Designing an antibody against a durum wheat Dicer dsRNA-binding fold protein

The target is a Dicer dsRNA-binding fold domain-containing protein from durum wheat (Triticum turgidum subsp. durum), possibly just one domain of it.

Target sequence: MTEVTNSSCFGDGDQSITNRKKLREALLRQCKELDLICHGAHWILPRYTVLPSVSDGMYHASVRLRCLDFDMSLTGGLRPTPYEAKCSAAANMILELHKKAEEQEE

Starting antibody Fv: VH: EVQLVQSGPEVKKPGASIKVSCRASGYTFTNYRMTWVRQAPGQGLEWMGWILMGFGKTNSAQKFQGRVTMTTDTSTSTAYMEVRSLRSDDTAVYYCARPPGRIYPLDLFDYWGQGTLVTVSS VL: DIVMTQSPLSLPVTLGQPASISCRSSRGLRNKKGKTRLNWFQQRPGQSPRRLIHNVSNRDSGVPDRFSGSGSRTDFTLKISRVEAEDVGVYYCMQRRRGRWTFGQGTKVEIK

In silico complex, binder last:
Amino acid sequence: MTEVTNSSCFGDGDQSITNRKKLREALLRQCKELDLICHGAHWILPRYTVLPSVSDGMYHASVRLRCLDFDMSLTGGLRPTPYEAKCSAAANMILELHKKAEEQEE
Amino acid sequence: EVQLVQSGPEVKKPGASIKVSCRASGYTFTNYRMTWVRQAPGQGLEWMGWILMGFGKTNSAQKFQGRVTMTTDTSTSTAYMEVRSLRSDDTAVYYCARPPGRIYPLDLFDYWGQGTLVTVSS
Amino acid sequence: DIVMTQSPLSLPVTLGQPASISCRSSRGLRNKKGKTRLNWFQQRPGQSPRRLIHNVSNRDSGVPDRFSGSGSRTDFTLKISRVEAEDVGVYYCMQRRRGRWTFGQGTKVEIK
């Protein structure tokens, strides 16, 4: 149960469902965002490998990103669909790209 | 169109806390930093810190460490900045700002909220 | 943290005349990749700040070409070649080395 802030008890379940949908939509945008990064940088598009989890009908994915400066693979979290697993991996890759950009500011 | 809309002005007593909100729209909120800057009346700009939206990574000015908490709510595209144990010298306009992106494709524009006046008086 | 020192703090100017604002950092601002992350901001009366110049000399989109930035290492300058009435406001230099921002004190530009 998501914690209720200053609102009444009525409608809290509806708000929790809406927040989960928005979080899922935000995750799904990460795949598109990584493609846009690669297009903007003129890199080869990301390559994904998706594997089912052994125990619970979930999936995880890895993503490989290759460019002149690096060649990296990262794994995302467990997600209920293959596409969400890909986008979880994409999110992790985008975070790593932010870390690399920060290192360049050193 | 990129917009940063902040919560309205507030009056607080010393010792209280304030949580300023900054709602973002018009871009992919989760892949940018949100920066907080304040300006005391008649004074210059003072950097407070930033949060990497969607990932929760933060960095803050030493002056504010221990007193300032920056958070996000990805579901509402909103950043929050909280100052605890308010003092009268925390009276200021508090701005959120989204600096340019650091990874491609780069959005090179710098965007600022309208500011939130917080007045701390007894 | 790196201290940014501006001069002058108050700059009355005649319309159409040039203005020059200096900014000095307590440490060199060039990073290991040879980039210098020194920015200039304008704050018009009653408005939020606006970035004018990034990385010493690069004008942001929509910034008039009468604004120019220069300098290196610890000494930087913002110039307005011909001051217009809309240029009234406070100007700040800012460095962002290692992701940490430090502003100068500001220079108030007024029409005399």
């Amino acid at each position: 149960m998501t914690e209720v802030t200053n609102s009444s008890c009525f409608g809290d379940g509806d708000q929790s469902i809406t927040n989960r949908k928005k979080l899922r939509e935000a995750l799904l945008r990460q795949c598109k965002e990584l493609d846009l990064i690669c297009h903007g940088a003129h890199w080869i598009l990301p390559r994904y490998t998706v594997l089912p989890s052994v125990s619970d009908g979930m999936y995880h994915a890895s993503v490989r990103l290759r460019c002149l400066d690096f060649d990296m693979s990262l794994t995302g979290g467990l997600r209920p669909t293959p596409y969400e697993a890909k986008c979880s991996a994409a999110a992790n890759m985008i975070l790593e790209l932010h870390k690399k950009a920060e290192e360049q500011e050193e | 169109e990129v917009q940063l809309v902040q919560s309205g002005p507030e009056v607080k007593k010393p010792g209280a806390s304030i949580k300023v909100s900054c709602r973002a729209s018009g871009y992919t909120f989760t892949n940018y930093r949100m920066t907080w800057v304040r300006q005391a009346p008649g004074q210059g700009l003072e950097w407070m810190g930033w949060i990497l939206m969607g990932f929760g990574k933060t960095n803050s000015a030493q002056k504010f460490q221990g007193r300032v908490t920056m958070t996000t709510d990805t579901s509402t595209s909103t950043a929050y900045m909280e100052v605890r144990s308010l003092r009268s010298d925390d009276t200021a306009v508090y701005y959120c700002a989204r600096p340019p992106g650091r990874i491609y494709p780069l959005d090179l524009f710098d965007y600022w909220g309208q500011g939130t006046l917080v007045t701390v008086s007894s | 943290d790196i201290v940014m020192t501006q001069s002058p703090l108050s700059l009355p100017v005649t319309l159409g005349q040039p203005a020059s604002i200096s900014c000095r950092s307590s440490r060199g601002l060039r990073n290991k990749k040879g980039k210098t992350r020194l920015n200039w901001f304008q704050q018009r009366p009653g408005q939020s700040p606006r970035r004018l110049i990034h990385n010493v000399s690069n004008r942001d989109s929509g910034v008039p070409d009468r604004f120019s930035g220069s300098g290196s290492r610890t000494d930087f300058t913002l110039k307005i070649s011909r001051v217009e009435a809309e240029d009234v406001g406070v100007y700040y230099c800012m460095q962002r080395r290692r992701g940490r921002w430090t502003f100068g004190q500001g220079t108030k530009v007024e029409i005399k």

The site is largely helical. It includes the target's Glu33 to Ala41 stretch, a hydrophobic patch around Leu95, Leu97 and His98, and an acidic end bearing Glu102, Glu105 and Glu106. Numbering is sequential along each chain. Antibody residues are marked heavy or light, and the others belong to the target.

Every structure and binding verdict here is computed, not measured. Each variant is compared with the parent sequence, meaning the best design so far.

Variant 1. Problem: Heavy Asn31 in CDR-H1 makes a backbone hydrogen bond with His98, while heavy Pro105 in CDR-H3 has no lasting contact. What does heavy p.Asn31Tyr/p.Pro105Val do? Solution: Predicted affinity falls, and no reliable pose emerges. Tyrosine may crowd the interface, or losing proline may loosen the loop.

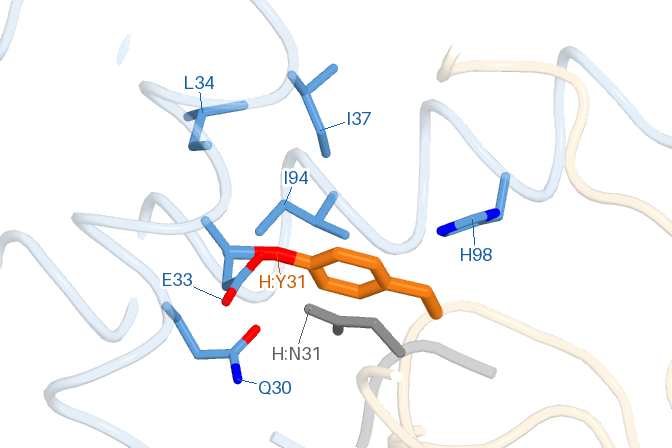
Heavy p.Asn31Tyr near Gln30, Glu33 and His98, with the old side chain gray, the new one orange and target residues blue. Each close-up shows one of several predicted models, with close polar atoms joined by dashes; the description keeps to bonds found in a majority of the models.

Variant 2. Problem: Heavy Ile103 rests against Ile37, Leu97 and His98, and light Arg96 in CDR-L3 forms a salt bridge with Glu105. How does heavy p.Ile103Thr/light p.Arg96Lys fare? Solution: Computed binding goes down, and the pose becomes uncertain. Smaller, polar threonine probably suits the hydrophobic patch poorly, though the lysine may contribute.

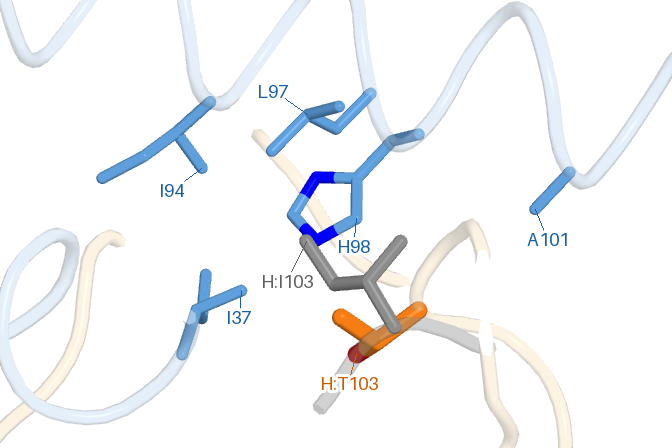
Heavy p.Ile103Thr beside Ile37, Leu97 and His98.

Variant 3. Problem: Heavy Arg102 pairs with Glu102 and Glu105, and light Arg96 also pairs with Glu105. What follows from heavy p.Arg102Tyr/light p.Arg96Tyr? Solution: Predicted affinity is about unchanged, so the parent sequence stays. Heavy Tyr102 lies against His98, Ala101 and Glu102, and light Tyr96 against Glu105. Aromatic packing may make up for the lost salt bridges.

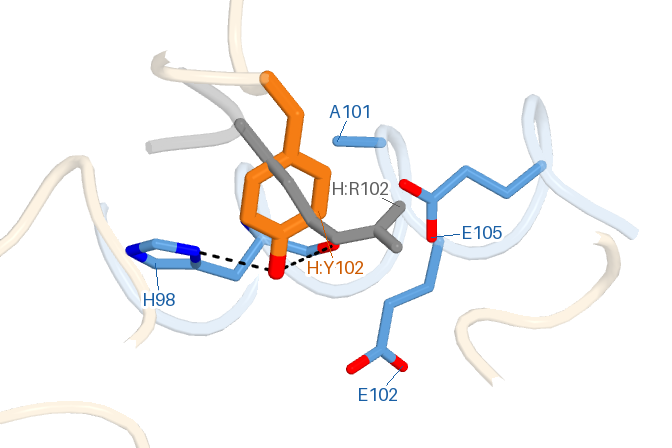
Heavy p.Arg102Tyr with His98, Ala101, Glu102 and Glu105.

Variant 4. Problem: Neither heavy Gly56 in CDR-H2 nor heavy Leu106 in CDR-H3 consistently touches the target. What is the effect of heavy p.Gly56Tyr/p.Leu106Asn? Solution: Predicted affinity rises, and both replacements are carried forward. Neither new residue makes steady contact, but the antibody shifts. Heavy Thr28 and Tyr104 gain hydrogen bonds to Glu33, and heavy Asn31 gains one to His98. Meanwhile heavy Phe55 leaves Leu95, heavy Tyr104 leaves Gly40, and heavy Arg102 loses its Glu105 salt bridge. The benefit seems indirect, perhaps through loop shape.

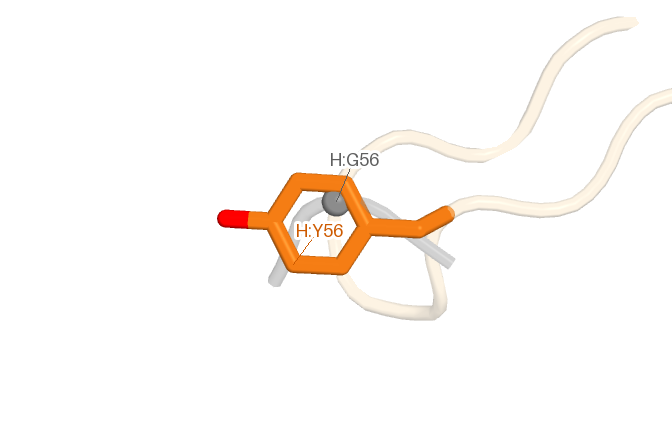
Heavy p.Gly56Tyr, with no target residue near enough to draw.

Variant 5. Problem: Heavy Thr28 now touches and hydrogen-bonds to Glu33, and light Lys33 in CDR-L1 leans on Gln104. Where does heavy p.Thr28His/light p.Lys33Leu land? Solution: It scores far below the parent sequence, with no dependable model of the complex. Histidine may not reproduce threonine's short-reach hydrogen bond, and leucine removes a positive charge near the acidic end.

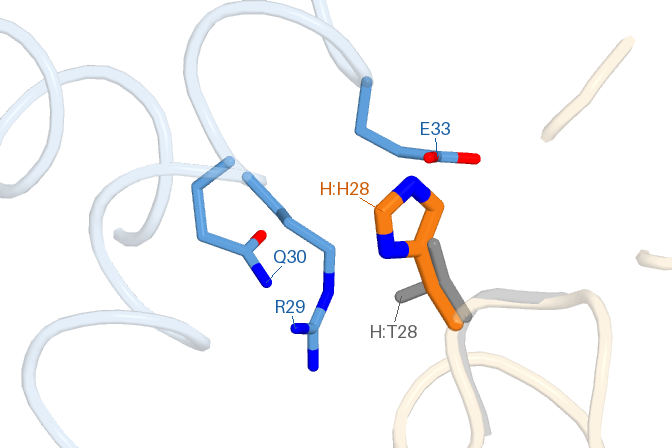
Heavy p.Thr28His overlaid on the parent pose, by Arg29, Gln30 and Glu33.

Variant 6. Problem: Heavy Thr28 holds Glu33 as before, and light Asn31 sits against Glu106. What about heavy p.Thr28Tyr/light p.Asn31His? Solution: Computed binding drops steeply, again without a trustworthy pose. Both rings tried at heavy 28 accompany large losses, suggesting a need for a small side chain, although neither is tested alone.

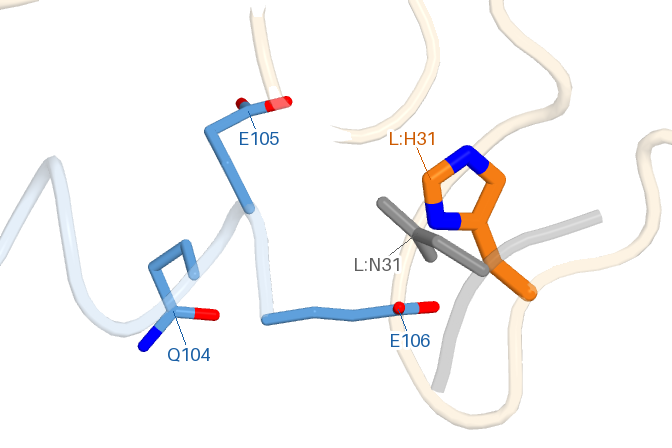
Light p.Asn31His overlaid on the parent pose, by Gln104, Glu105 and Glu106.

Variant 7. Problem: Heavy Arg33 and Arg102 both form salt bridges with Glu102, and the latter also touches Glu105. How does heavy p.Arg33Lys/p.Arg102Ser compare? Solution: The pair is expected to help and enters the parent sequence. Heavy Lys33 only grazes Glu102, and heavy Ser102 just brushes Ala101. The pose moves, giving heavy Thr30 and Asn31 hydrogen bonds to Gln30. Heavy Asn31 returns to a backbone bond with His98, and light Asn31 leaves Glu106. Shedding bulk may let CDR-H1 settle better. As in variant 3, arginine looks dispensable at heavy 102.

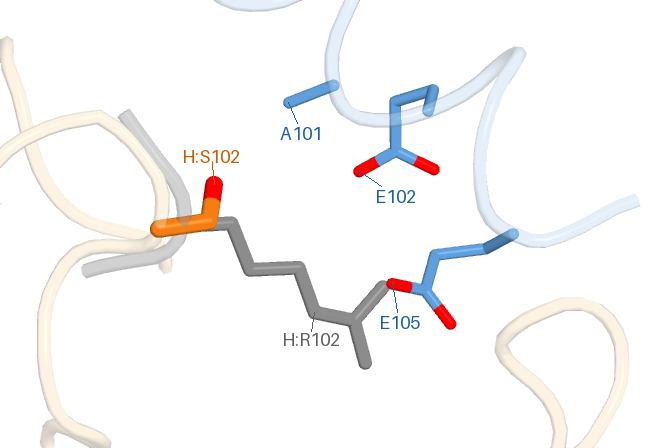
Heavy p.Arg102Ser near Ala101, Glu102 and Glu105.

Variant 8. Problem: Heavy Leu108 in CDR-H3 and light Lys35 in CDR-L1 have no regular target partners. What comes of heavy p.Leu108Asp/light p.Lys35Asn? Solution: Computed binding goes up, and this becomes the parent sequence. The new residues also lack steady contacts, so the interface does not explain the gain.

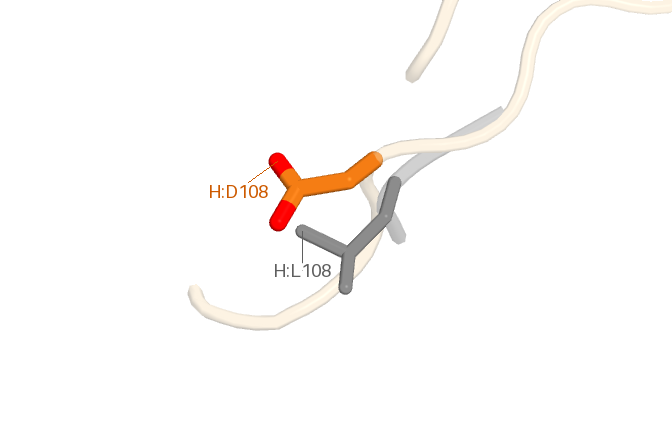
Heavy p.Leu108Asp, with no target residue within drawing range.

Variant 9. Problem: In the current parent sequence, heavy Lys33 forms a salt bridge with Glu102, and light Arg97 hydrogen-bonds to the Glu106 backbone. What happens with heavy p.Lys33Ser/light p.Arg97Leu? Solution: Predicted affinity falls sharply, and the antibody cannot be placed with confidence. Two positive charges facing the acidic end vanish together, and either loss could be responsible.

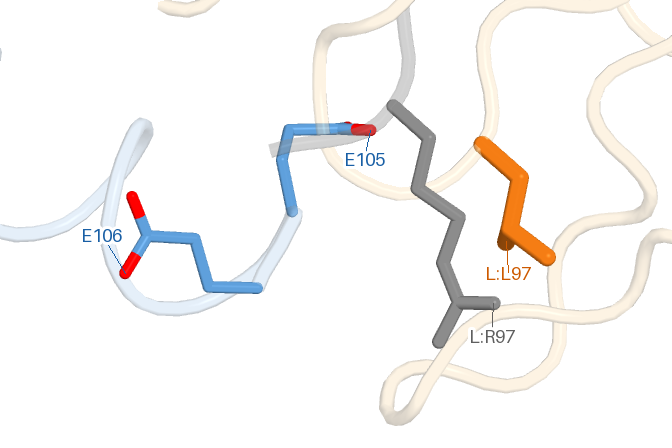
Light p.Arg97Leu beside Glu105 and Glu106.

Variant 10. Problem: Heavy Phe55 now lies on Val4 and Cys9, while light Arg37 packs against Glu105 and pairs with its charge. How does heavy p.Phe55Tyr/light p.Arg37Lys rank? Solution: It scores below the parent sequence. In a shifted pose, heavy Tyr55 meets Leu95, His98, Lys99 and Glu102, while heavy Tyr56 loses its contacts with Leu95 and Lys99. Light Lys37 hardly reaches Glu105, and heavy Ser75 leaves Leu23. Heavy Lys57 gains a salt bridge to Glu102 and heavy Asn106 bonds to the Gly40 backbone, but these apparently do not compensate.

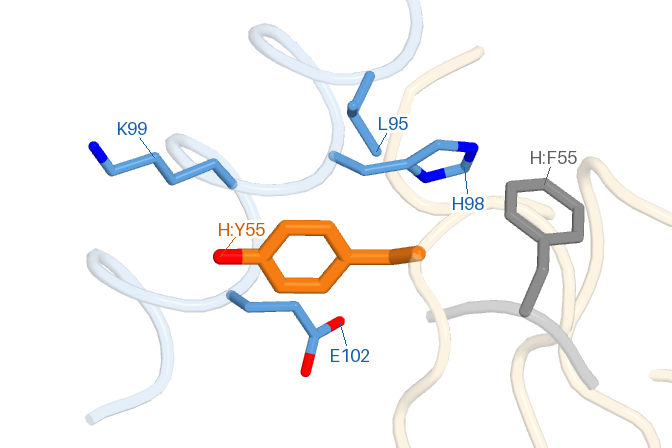
Heavy p.Phe55Tyr near Leu95, His98, Lys99 and Glu102, with the old antibody overlaid on the new pose.

Variant 11. Problem: Heavy Met53 lightly touches Asn6, Cys9, Leu95 and His98. Heavy Tyr104 packs against Glu33 and Ile37 and hydrogen-bonds to Glu33. What does heavy p.Met53Phe/p.Tyr104Phe bring? Solution: The pair is expected to hurt badly, and it yields no convincing pose. Phenylalanine lacks the hydroxyl that can bond to Glu33, and a rigid ring may fit poorly where flexible methionine sits.

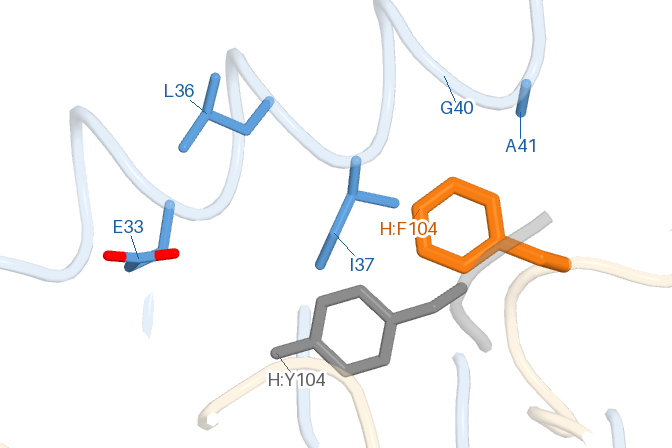
Heavy p.Tyr104Phe with Glu33, Ile37, Gly40 and Ala41.

Variant 12. Problem: Heavy Phe55 covers Val4 and Cys9, and heavy Tyr56 covers Leu95 and Lys99. What is the result of heavy p.Phe55Glu/p.Tyr56Lys? Solution: Computed binding goes far down. Neither new residue keeps a steady contact, probably because charged side chains are poor substitutes for rings on this largely nonpolar surface.

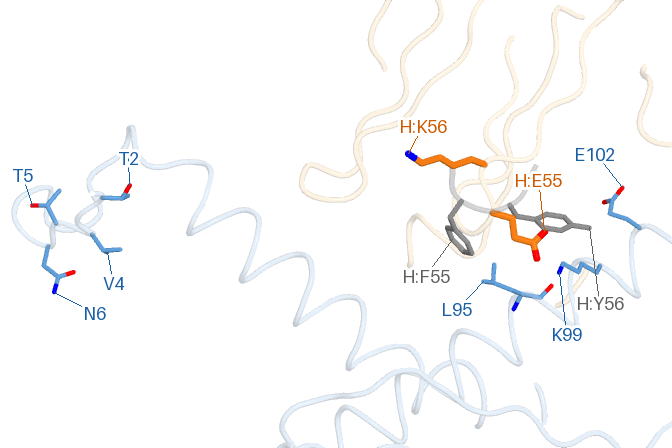
Heavy p.Phe55Glu/p.Tyr56Lys near Val4, Leu95 and Lys99.

Variant 13. Problem: Heavy Tyr104 engages Glu33 and Ile37, and light Arg37 engages Glu105. How does heavy p.Tyr104Trp/light p.Arg37Tyr perform? Solution: It scores far below the parent sequence, leaving the pose unresolved. As in variant 11, the hydroxyl at heavy 104 is gone. As in variant 10, so is the arginine that pairs with Glu105. Either may matter.

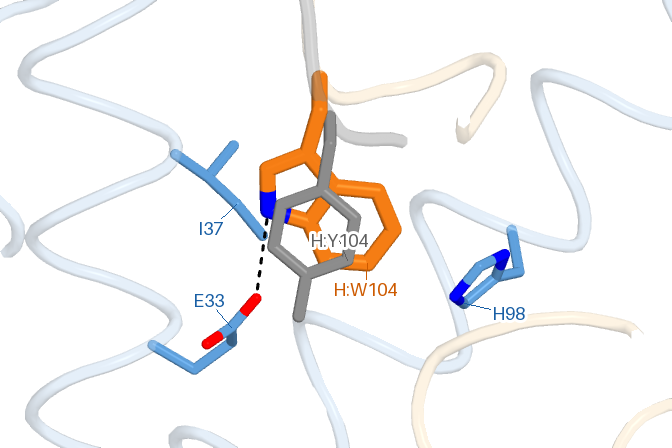
Heavy p.Tyr104Trp with Glu33, Ile37 and His98.

Variant 14. Problem: Heavy Lys33 pairs with Glu102, and heavy Tyr56 rests on Leu95 and Lys99. What does heavy p.Lys33Asn/p.Tyr56Gly, which returns position 56 to glycine, produce? Solution: Predicted affinity falls a long way, and no credible pose remains. Asparagine cannot form the salt bridge, and glycine has no side chain to pack. This echoes variants 9 and 12 without separating the two effects.

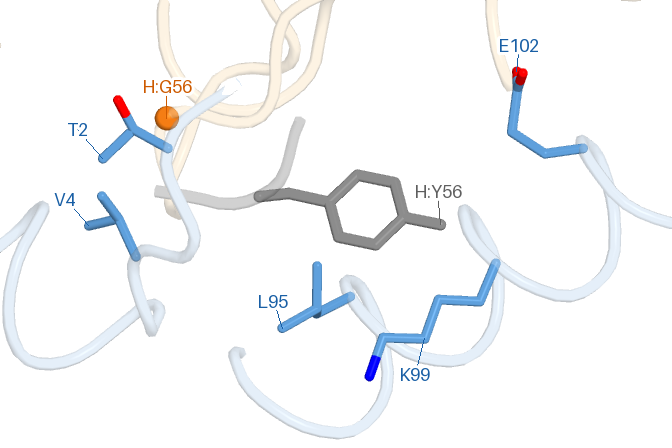
Heavy p.Tyr56Gly overlaid on the parent pose, near Val4, Leu95 and Lys99.

Variant 15. Problem: Heavy Met53 skims Asn6, Cys9, Leu95 and His98, next to heavy Phe55 on Val4 and Cys9. What is the outcome of heavy p.Met53Phe/p.Phe55Pro? Solution: A large drop in computed binding follows. The pose shifts, and neither new residue holds a contact. Heavy Tyr56 loses Leu95 and Lys99, and heavy Thr74 loses Leu23. Proline may distort CDR-H2, but phenylalanine at heavy 53 also appears in variant 11 and could share the blame.

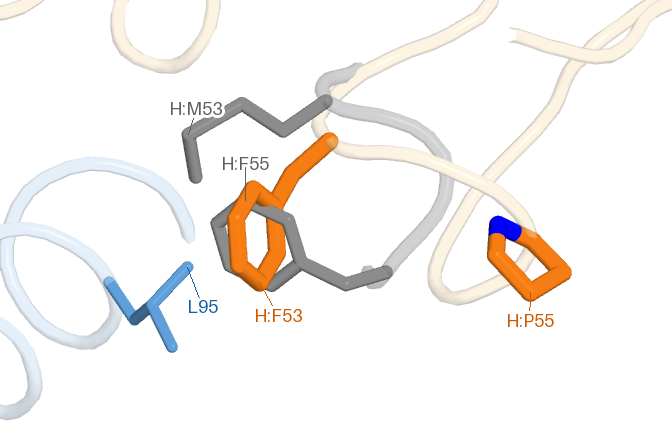
Heavy p.Met53Phe/p.Phe55Pro near Leu95, with the old antibody overlaid on the new pose.

The best design overall is variant 8, carrying heavy p.Arg33Lys/p.Gly56Tyr/p.Arg102Ser/p.Leu106Asn/p.Leu108Asp and light p.Lys35Asn. It scores far above the starting antibody, and its predicted interface is moderately confident.

Final sequence: VH: EVQLVQSGPEVKKPGASIKVSCRASGYTFTNYKMTWVRQAPGQGLEWMGWILMGFYKTNSAQKFQGRVTMTTDTSTSTAYMEVRSLRSDDTAVYYCARPPGSIYPNDDFDYWGQGTLVTVSS VL: DIVMTQSPLSLPVTLGQPASISCRSSRGLRNKKGNTRLNWFQQRPGQSPRRLIHNVSNRDSGVPDRFSGSGSRTDFTLKISRVEAEDVGVYYCMQRRRGRWTFGQGTKVEIK

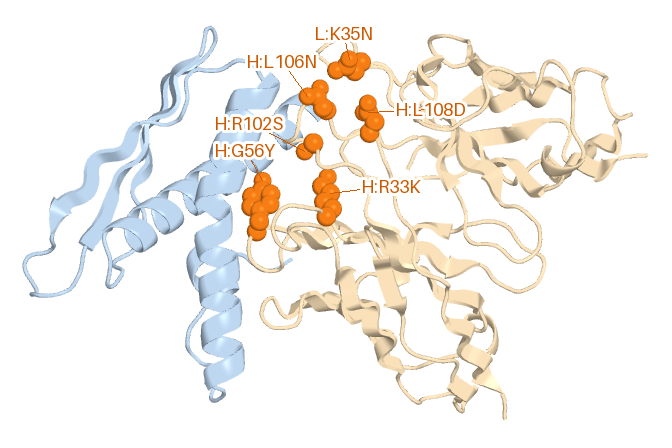
The whole final complex, with the target pale blue, the antibody pale orange and the side chains that differ from the start as orange spheres.

What does this target want from a binder? Because all replacements come in pairs, each preference is an inference. The predictions favor hydrophobic cover in the middle: heavy Ile103 on Ile37, Leu97 and His98, heavy Leu52 on His98, heavy Phe55 on Val4 and Cys9, and heavy Tyr56 on Leu95 and Lys99. Beside this they favor hydrogen bonds, from the hydroxyls of heavy Thr28 and Tyr104 to Glu33, and from heavy Thr30 and Asn31 to Gln30. Framework residues heavy Thr74 and Ser75 extend the contact to Leu23.

At the acidic end, the predictions favor positive side chains: heavy Lys33 for Glu102, light Arg37 for Glu105, and light Arg97 and Arg98 for Glu106. Not every salt bridge seems needed, since a small serine serves at heavy 102. They argue against rings at heavy 28, 31 and 53, charges at heavy 55 and 56, and proline at heavy 55. They also discourage making heavy 103 polar, dropping the hydroxyl at heavy 104, or neutralizing heavy 33.